# Substitutions in a nanobody against a Parcubacteria RNA 2',3'-cyclic phosphodiesterase

Target, an RNA 2',3'-cyclic phosphodiesterase from the Parcubacteria group: MIFFIFRSLLLYRFLCYYSTYKIMPKRRIFIAVNLPADVRSGLKKAREKWRDLPVRWTKTDNLHITLVFIGYATDEEVLEIAKIAREIAQKLPPFSVSLSRIELGPHEGPPKMIWAEAEPSEELAELKRELEDAFFHSQKSGYLRKESREFRPHITLGRILQREWREAGAQNQFAGEKINLTFYVSSVELKESKIKRGGPEYAVLESVELGKVVENEE

Starting nanobody (VHH): QVQLQESGGGLVQAGGSLRLSCAASGRTDSINAMGWFRQAPGKEREFVAAVRLSDGSTYYADSVKGRFTISRDNAKNTVFLQMNSLKPEDTAVYYCAGARYAIGLRNPSNYDYWGKGTQVTVSS

Co-folded model of the target and the binder:
């Protein structure tokens, strides 16, 4: 046992060291569905009633539904991930997503955020599952870890400032709200997350189109 | 490279049952989903059922839910379609299909490999 633990830890530390010093820079990436401008505006309006709560509100342009968190990847791995994502996305035509509630999340344990919840979507679940399976089994994507938690599609509207939230009794001031926003998903986005003062900043590395709707042709 | 062979078709009375089998051979490691489609004379090929091979998730056409069951034997690269409470409307040639990506499985255009089909005839 001791030799196994020592050998595994030493090998792991060696590989991490090489990753830090010897290989190309890595990007922190994920795959998401971005929102149309009218939906982003609707969510901005719907959350205004809580503007005084101690919450770090997500920039409106950063609102999205996360499908797959990949983690750190080199530029070569990003290219392979984008290729796989394109091949998968082309298998589905565009589809609708409906947002039904604003609530505290996650549902398990203490709340960490205020989020908008989507109605269950077979298409979102298929995209997430097949992207994860392809990246988990890809020889070039060894950093992807399969998410074990139940997929609950949502949009983070803001992250709770935990100390201030408790001190203000803010949970007694928040009540969930029913909403009804529906939008059309026609692409998925490969995004980079950079940590900045004031929170994460996201950049779209690639927008991947879904497949075409089959039409009757003469 | 990949060959799909259906078996188990035939003639059955309404209310009866049949079990179709589809054996995959060749380079089957590229198959991540398998499904069944059917085509009646004068109609377009329609989706019946599919299974994602990685986790066993199943998908059914509304017209067959509760009557048909898709199952698999991954050790033999074989997929089954148990068809119960058969109706004359179920009469068709049934095709097995395999897909490299387990997504959009109701769409026949997303399947890469096809069997030759087996006839199922349900008499009234």
């Amino acid at each position: 046992m001791i030799f196994f633990i020592f050998r595994s830890l030493l090998l792991y530390r060696f590989l991490c060291y090489y990753s830090t010093y010897k290989i190309m820079p890595k990007r922190r990436i994920f795959i998401a569905v971005n929102l149309p401008a009218d939906v982003r505006s609707g969510l901005k309006k719907a959350r205004e009633k809580w503007r005084d709560l101690p919450v770090r509100w997500t920039k409106t342009d950063n609102l999205h539904i996360t499908l797959v968190f990949i983690g750190y990847a080199t530029d070569e791995e990003v290219l392979e991930i984008a290729k796989i994502a394109r091949e998968i996305a082309q298998k589905l035509p565009p589809f609708s997503v409906s947002l039904s509630r604003i609530e505290l999340g996650p549902h398990e344990g203490p709340p960490k955020m205020i989020w908008a919840e989507a109605e269950p979507s077979e298409e979102l679940a298929e995209l997430k599952r097949e992207l994860e399976d392809a990246f988990f089994h890809s020889q070039k994507s060894g950093y992807l870890r399969k998410e074990s938690r139940e997929f609950r599609p949502h949009i983070t509207l803001g992250r709770i400032l935990q100390r201030e939230w408790r001190e203000a009794g803010a949970q007694n001031q928040f009540a969930g709200e029913k909403i009804n926003l529906t939008f059309y998903v026609s692409s998925v986005e490969l995004k980079e997350s950079k940590i900045k003062r004031g929170g994460p900043e996201y950049a779209v590395l690639e927008s991947v189109e879904l497949g075409k709707v089959v039409e009757n042709e003469e | 490279q990949v060959q799909l062979q259906e078996s188990g078709g035939g003639l059955v009375q309404a209310g009866g049952s049949l079990r179709l089998s589809c054996a995959a051979s060749g380079r089957t490691d590229s198959i991540n989903a398998m499904g069944w489609f059917r085509q009646a004379p004068g109609k377009e090929r329609e989706f019946v059922a599919a299974v994602r091979l990685s986790d066993g998730s199943t998908y059914y056409a509304d017209s067959v839910k509760g009557r048909f069951t898709i199952s698999r034997d991954n050790a033999k690269n074989t997929v089954f379609l148990q068809m119960n409470s058969l109706k004359p409307e179920d009469t068709a040639v049934y095709y097995c299909a395999g897909a490299r990506y387990a997504i959009g499985l109701r769409n026949p255009s997303n399947y890469d490999y096809w069997g030759k089909g087996t006839q199922v005839t349900v008499s009234s």

The site is mostly helical. Target I88, L92 and L127 form a hydrophobic patch among the acids E87, E122, E126, E130 and D133 and the bases K91 and R129. The binder's CDR3 covers the patch, while its CDR2 faces target R129, E130 and D133.

Numbering is sequential along each chain and follows no antibody scheme. All structures and effects on binding are computed, and none has been measured.

## Round 1: G104→Y + R106→L

In the binder's CDR3, G104 grazes target K91, L92 and E126, and R106 forms a salt bridge with target E122. In silico, the variant's affinity declines sharply relative to the starting design.

No reliable pose emerges. Crowding by tyrosine or loss of the salt bridge could be responsible.

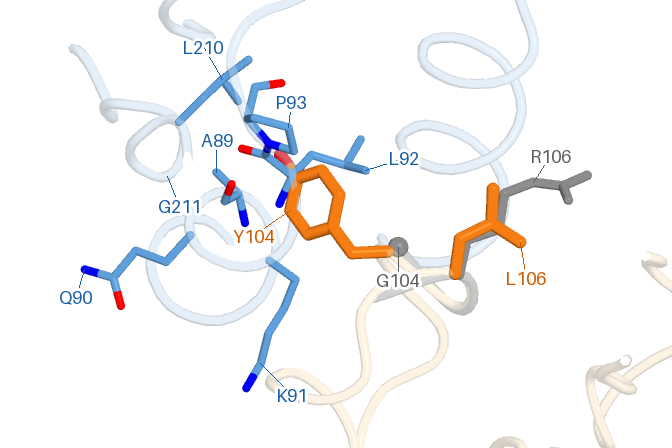
G104→Y + R106→L laid onto the earlier pose near target K91, L92 and P93, with old side chains gray, new ones orange and target residues blue. Each close-up shows one of several predicted models, with close polar atoms joined by dashes; the discussion ignores those that don't recur across predictions.

## Round 2: R52→H + Y59→F

In CDR2, R52 lies against target R129 and forms salt bridges with target E130 and D133. Binder Y59 hydrogen-bonds to the same R129. When the pair is modeled, the complex is strongly destabilized.

The binder's placement becomes uncertain. Histidine is short and mostly neutral, and phenylalanine lacks the hydroxyl, so either may remove polar support.

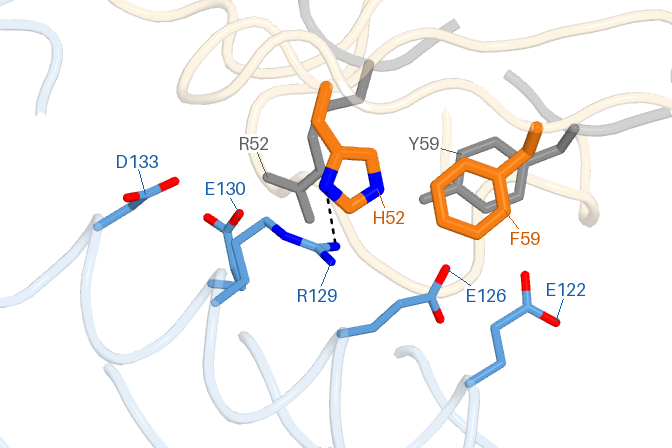
R52→H + Y59→F with target E122, E126, R129, E130 and D133.

## Round 3: R52→K + D55→E

Lysine keeps the charge with which binder R52 meets target E130 and D133. Nearby in CDR2, D55 only brushes target R129. In the prediction, this mutant looks like a step backward.

K52 pairs with target E126 instead. Binder Y101 also loses its packing against target E130, as does binder I103 against target I88. Charge alone may not replace arginine's reach, though E55 could share the blame.

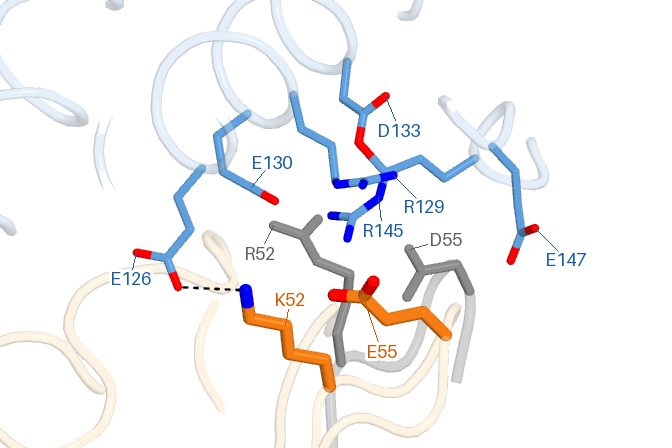
R52→K + D55→E with target E126, R129, E130 and D133.

## Round 4: R52→Q

A neutral amide replaces the arginine that bridges to target E130 and D133. Predicted affinity falls far below that of the running best, still the starting design.

The model finds no dependable pose. This substitution isolates position 52 and suggests that the target's acids need arginine's long, charged side chain.

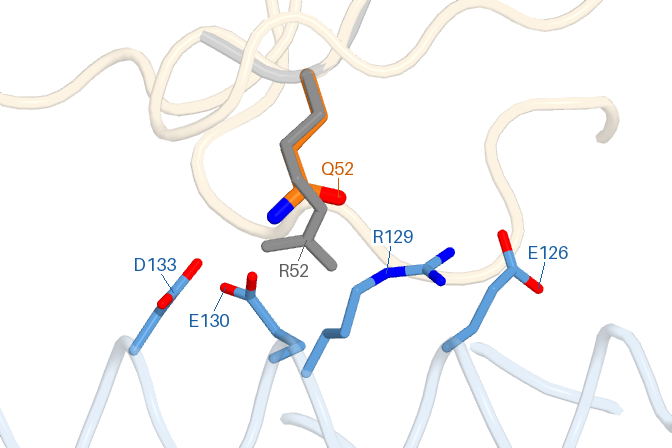
R52→Q laid onto the earlier pose, with target E126, R129, E130 and D133.

## Round 5: Y59→R + N110→S

Binder Y59 hydrogen-bonds to target R129, while N110 in CDR3 rests against target K91 and hydrogen-bonds to its backbone. When these substitutions are modeled, the complex is destabilized.

R59 gains salt bridges to target E122 and E126, though it sits near the like-charged R129, and binder D112 pairs with target K91. S110 keeps the hydrogen bond but loses the packing, and binder Y101 and I103 no longer lie against target E130. The lost packing may outweigh the new charge pairs.

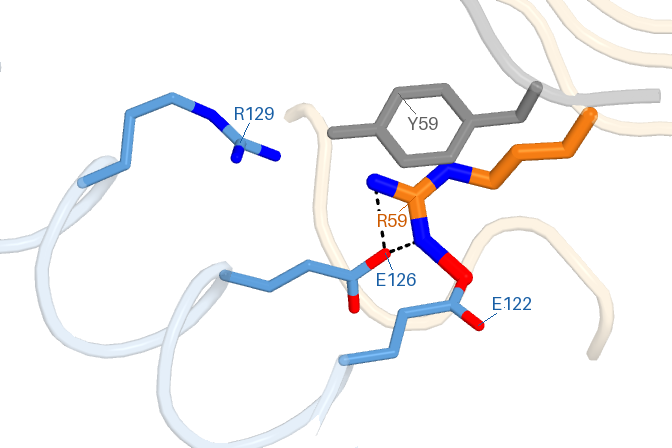
Y59→R with target E122, E126 and R129.

## Round 6: Y59→R + A99→G

Arginine again replaces the tyrosine that bonds to target R129, now alongside a change at CDR3's A99, which has no lasting target contact. This mutant looks like a predicted improvement and becomes the running best.

R59 again bridges to target E122 and E126. Binder N32 gains a hydrogen bond to target E130, and binder R100 a salt bridge to target E87, although Y101 loses its packing on that E130. Glycine may let CDR3 settle differently, and keeping N110 may matter, but neither substitution is tested alone.

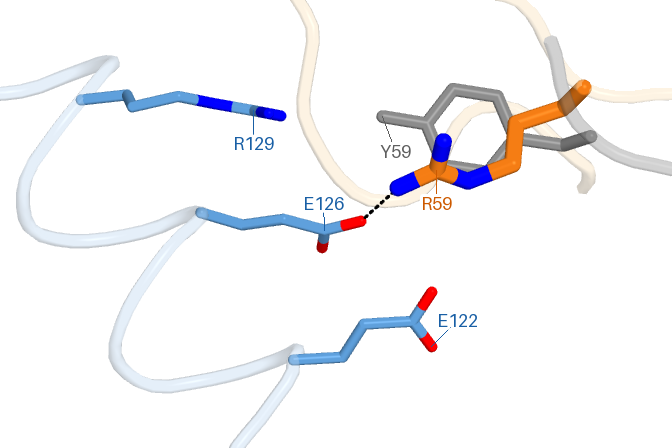
Y59→R beside target E122, E126 and R129.

## Round 7: Y101→K + S109→L

In CDR3, Y101 hydrogen-bonds to target E87 and lies across E87, I88 and K91. Binder S109 skims target E217. In silico, affinity drops steeply relative to the running best.

No convincing pose remains. Losing the aromatic ring and placing a positive charge near target K91 is a plausible cause, though L109 may contribute.

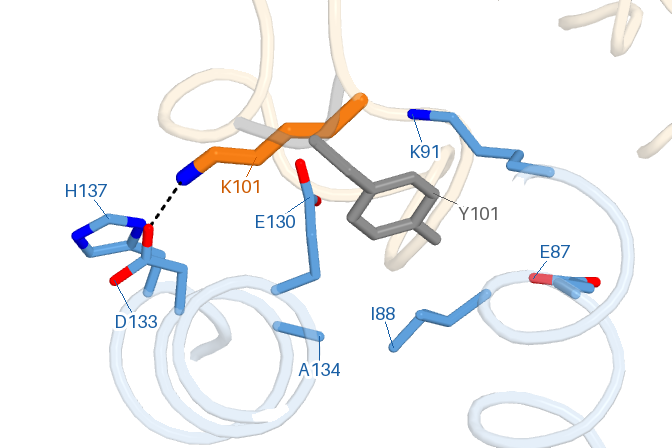
Y101→K with target E87, I88, K91 and E130.

## Round 8: D55→E

Binder D55, at the edge of target R129, grows by a methylene, this time as a lone substitution. When it is modeled, the complex is greatly destabilized.

E55 forms a salt bridge with target R129, but the pose shifts and binder S54 loses its hydrogen bond to target D133. The longer acid seems to gain its partner at the expense of the wider fit.

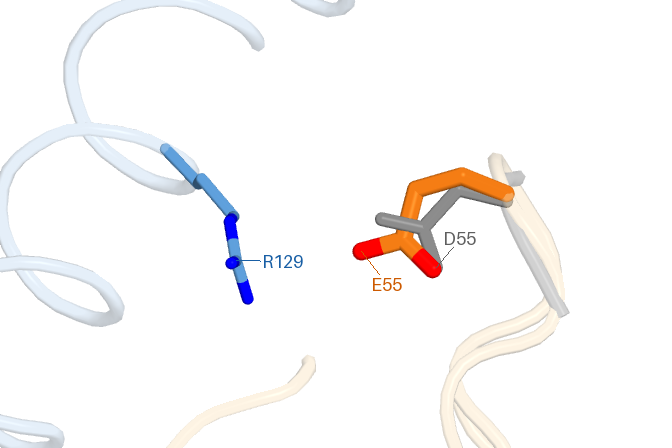
D55→E near target R129, with the old binder laid onto the new pose.

## Round 9: Y111→W

Y111 in CDR3 makes no sustained contact with the target. The modeled mutant looks like an improvement, and W111 joins R59 and G99 in the running best.

W111 has no steady target partner either, so the contacts do not explain the gain. The larger ring might support the loop's shape.

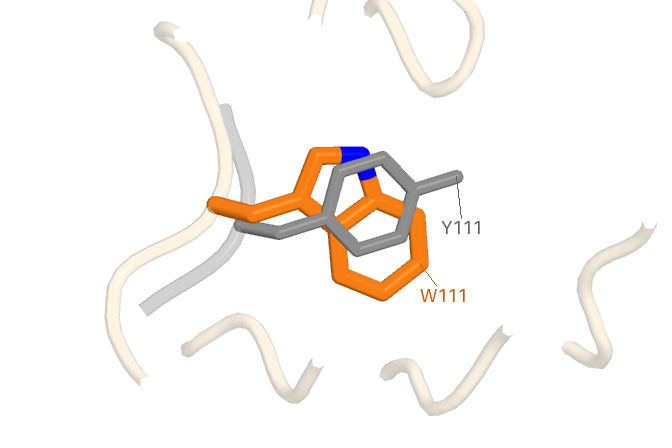
Y111→W, with no target residue close enough to be drawn.

## Round 10: A102→N

A102 in CDR3 hydrogen-bonds through its backbone to target E130. Computed affinity declines sharply relative to the running best.

N102 keeps that bond, but N32 in CDR1 loses its own to target E130. The larger side chain may disturb the arrangement around this acid.

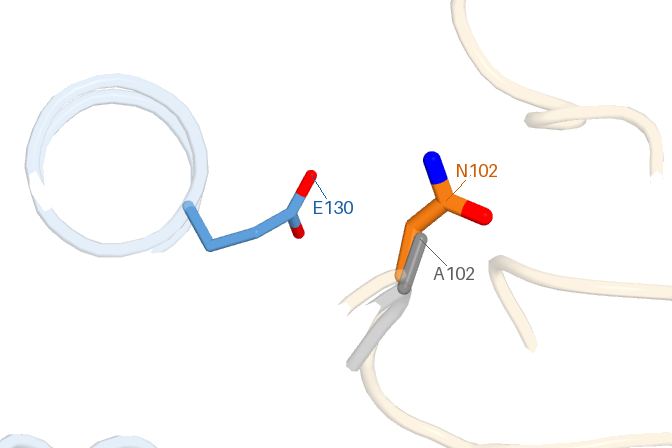
A102→N with target E130.

## Round 11: R100→K + N110→L

Binder R100 pairs with target E87 close to the like-charged K91. Binder N110 rests on that lysine and bonds to it through both backbone and side chain. When the pair is modeled, the complex is severely destabilized.

K100 retains the salt bridge, and L110 the packing and backbone bond. The amide's hydrogen bond disappears, however, and binder I103 loses its hold on target I88. These losses may explain the decline, but cannot be pinned on one substitution.

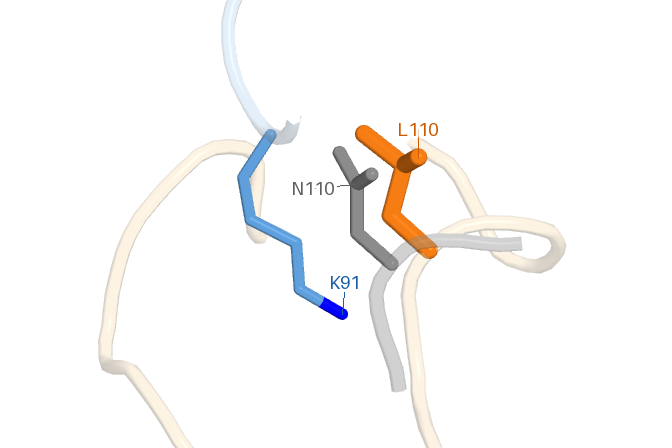
N110→L with target K91.

## Round 12: I103→S

I103 in CDR3 nestles among target I88, L92 and L127, and against K91, E126 and E130. In the prediction, the mutant looks like a large step backward.

The binder has no reliable placement. Serine is probably too small and polar to cover the hydrophobic patch.

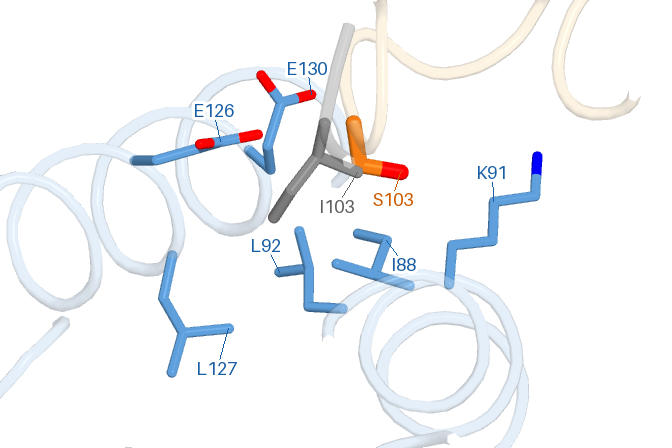
I103→S with target I88, K91, L92, E126, L127 and E130.

## Round 13: A102→W

A bulky aromatic replaces the alanine whose backbone bonds to target E130. In silico, affinity falls far below that of the running best.

The backbone bond survives, but binder N32 and S54 lose their hydrogen bonds to target E130 and D133, respectively. Since asparagine also fares badly here, size seems the likelier problem than polarity.

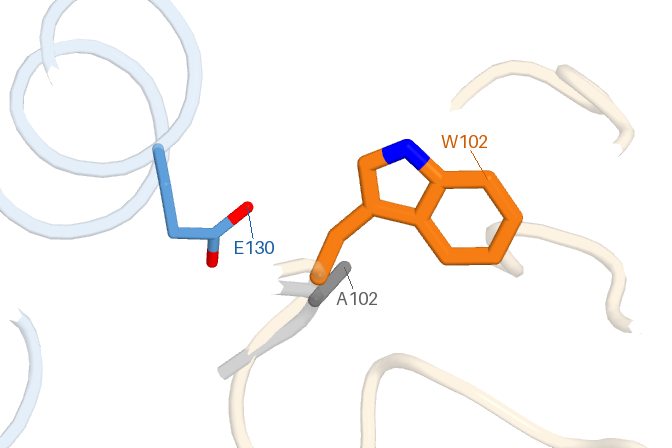
A102→W with target E130.

## Round 14: S54→N + N110→F

Binder S54 hydrogen-bonds to target D133, and binder N110 holds target K91 through packing and hydrogen bonds. When these substitutions are modeled, the complex is strongly destabilized.

No trustworthy pose is found. Either larger side chain could disrupt a close polar fit.

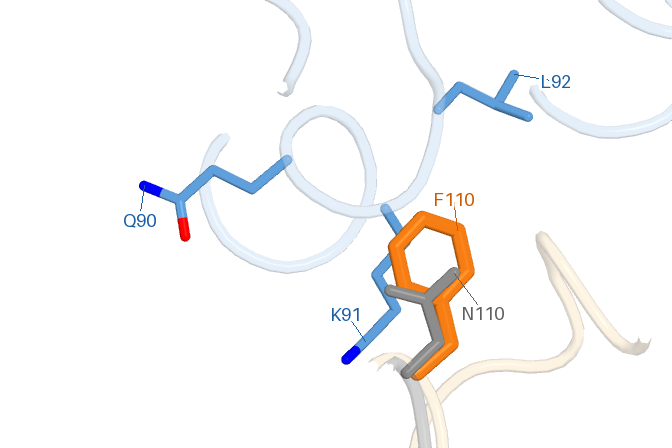
N110→F laid onto the earlier pose, with target Q90, K91 and L92.

## The overall best

The best design carries Y59→R + A99→G + Y111→W. It is predicted to bind far better than the start, with moderate confidence in the modeled interface.

Final nanobody: QVQLQESGGGLVQAGGSLRLSCAASGRTDSINAMGWFRQAPGKEREFVAAVRLSDGSTRYADSVKGRFTISRDNAKNTVFLQMNSLKPEDTAVYYCAGGRYAIGLRNPSNWDYWGKGTQVTVSS

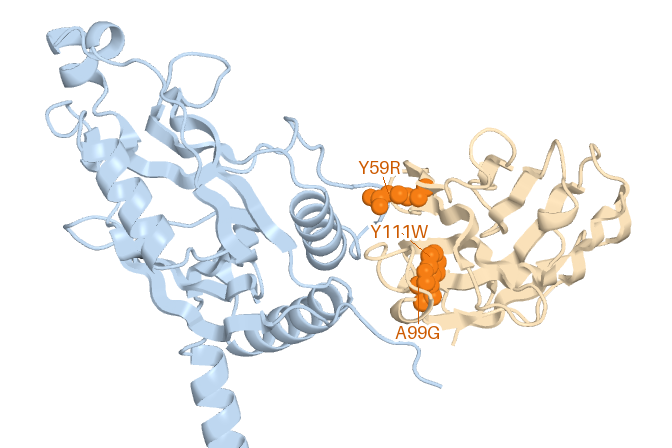
The final complex, with the target pale blue, the binder pale orange and the side chains that differ from the start as orange spheres.

## What this target wants

The predictions favor a hydrophobic anchor surrounded by well-placed polar groups. Single substitutions make the clearest case for binder I103 on the patch of target I88, L92 and L127, binder R52 against target E130 and D133, and a small side chain at binder position 102.

Paired substitutions give weaker support for an aromatic at binder 101 over target E87, I88 and K91, and for asparagine at binder 110 beside target K91. The favored model also sets binder R59 against target E122 and E126 and binder R100 against target E87, while binder N32 and S54 hydrogen-bond to the acids around R52. Positions without steady contact deserve attention too, as W111 shows.

The predictions argue against neutralizing binder position 52, making 103 small and polar, enlarging 102 or lengthening the acid at 55. They also caution against accepting a new salt bridge that shifts the pose and costs an existing hydrogen bond.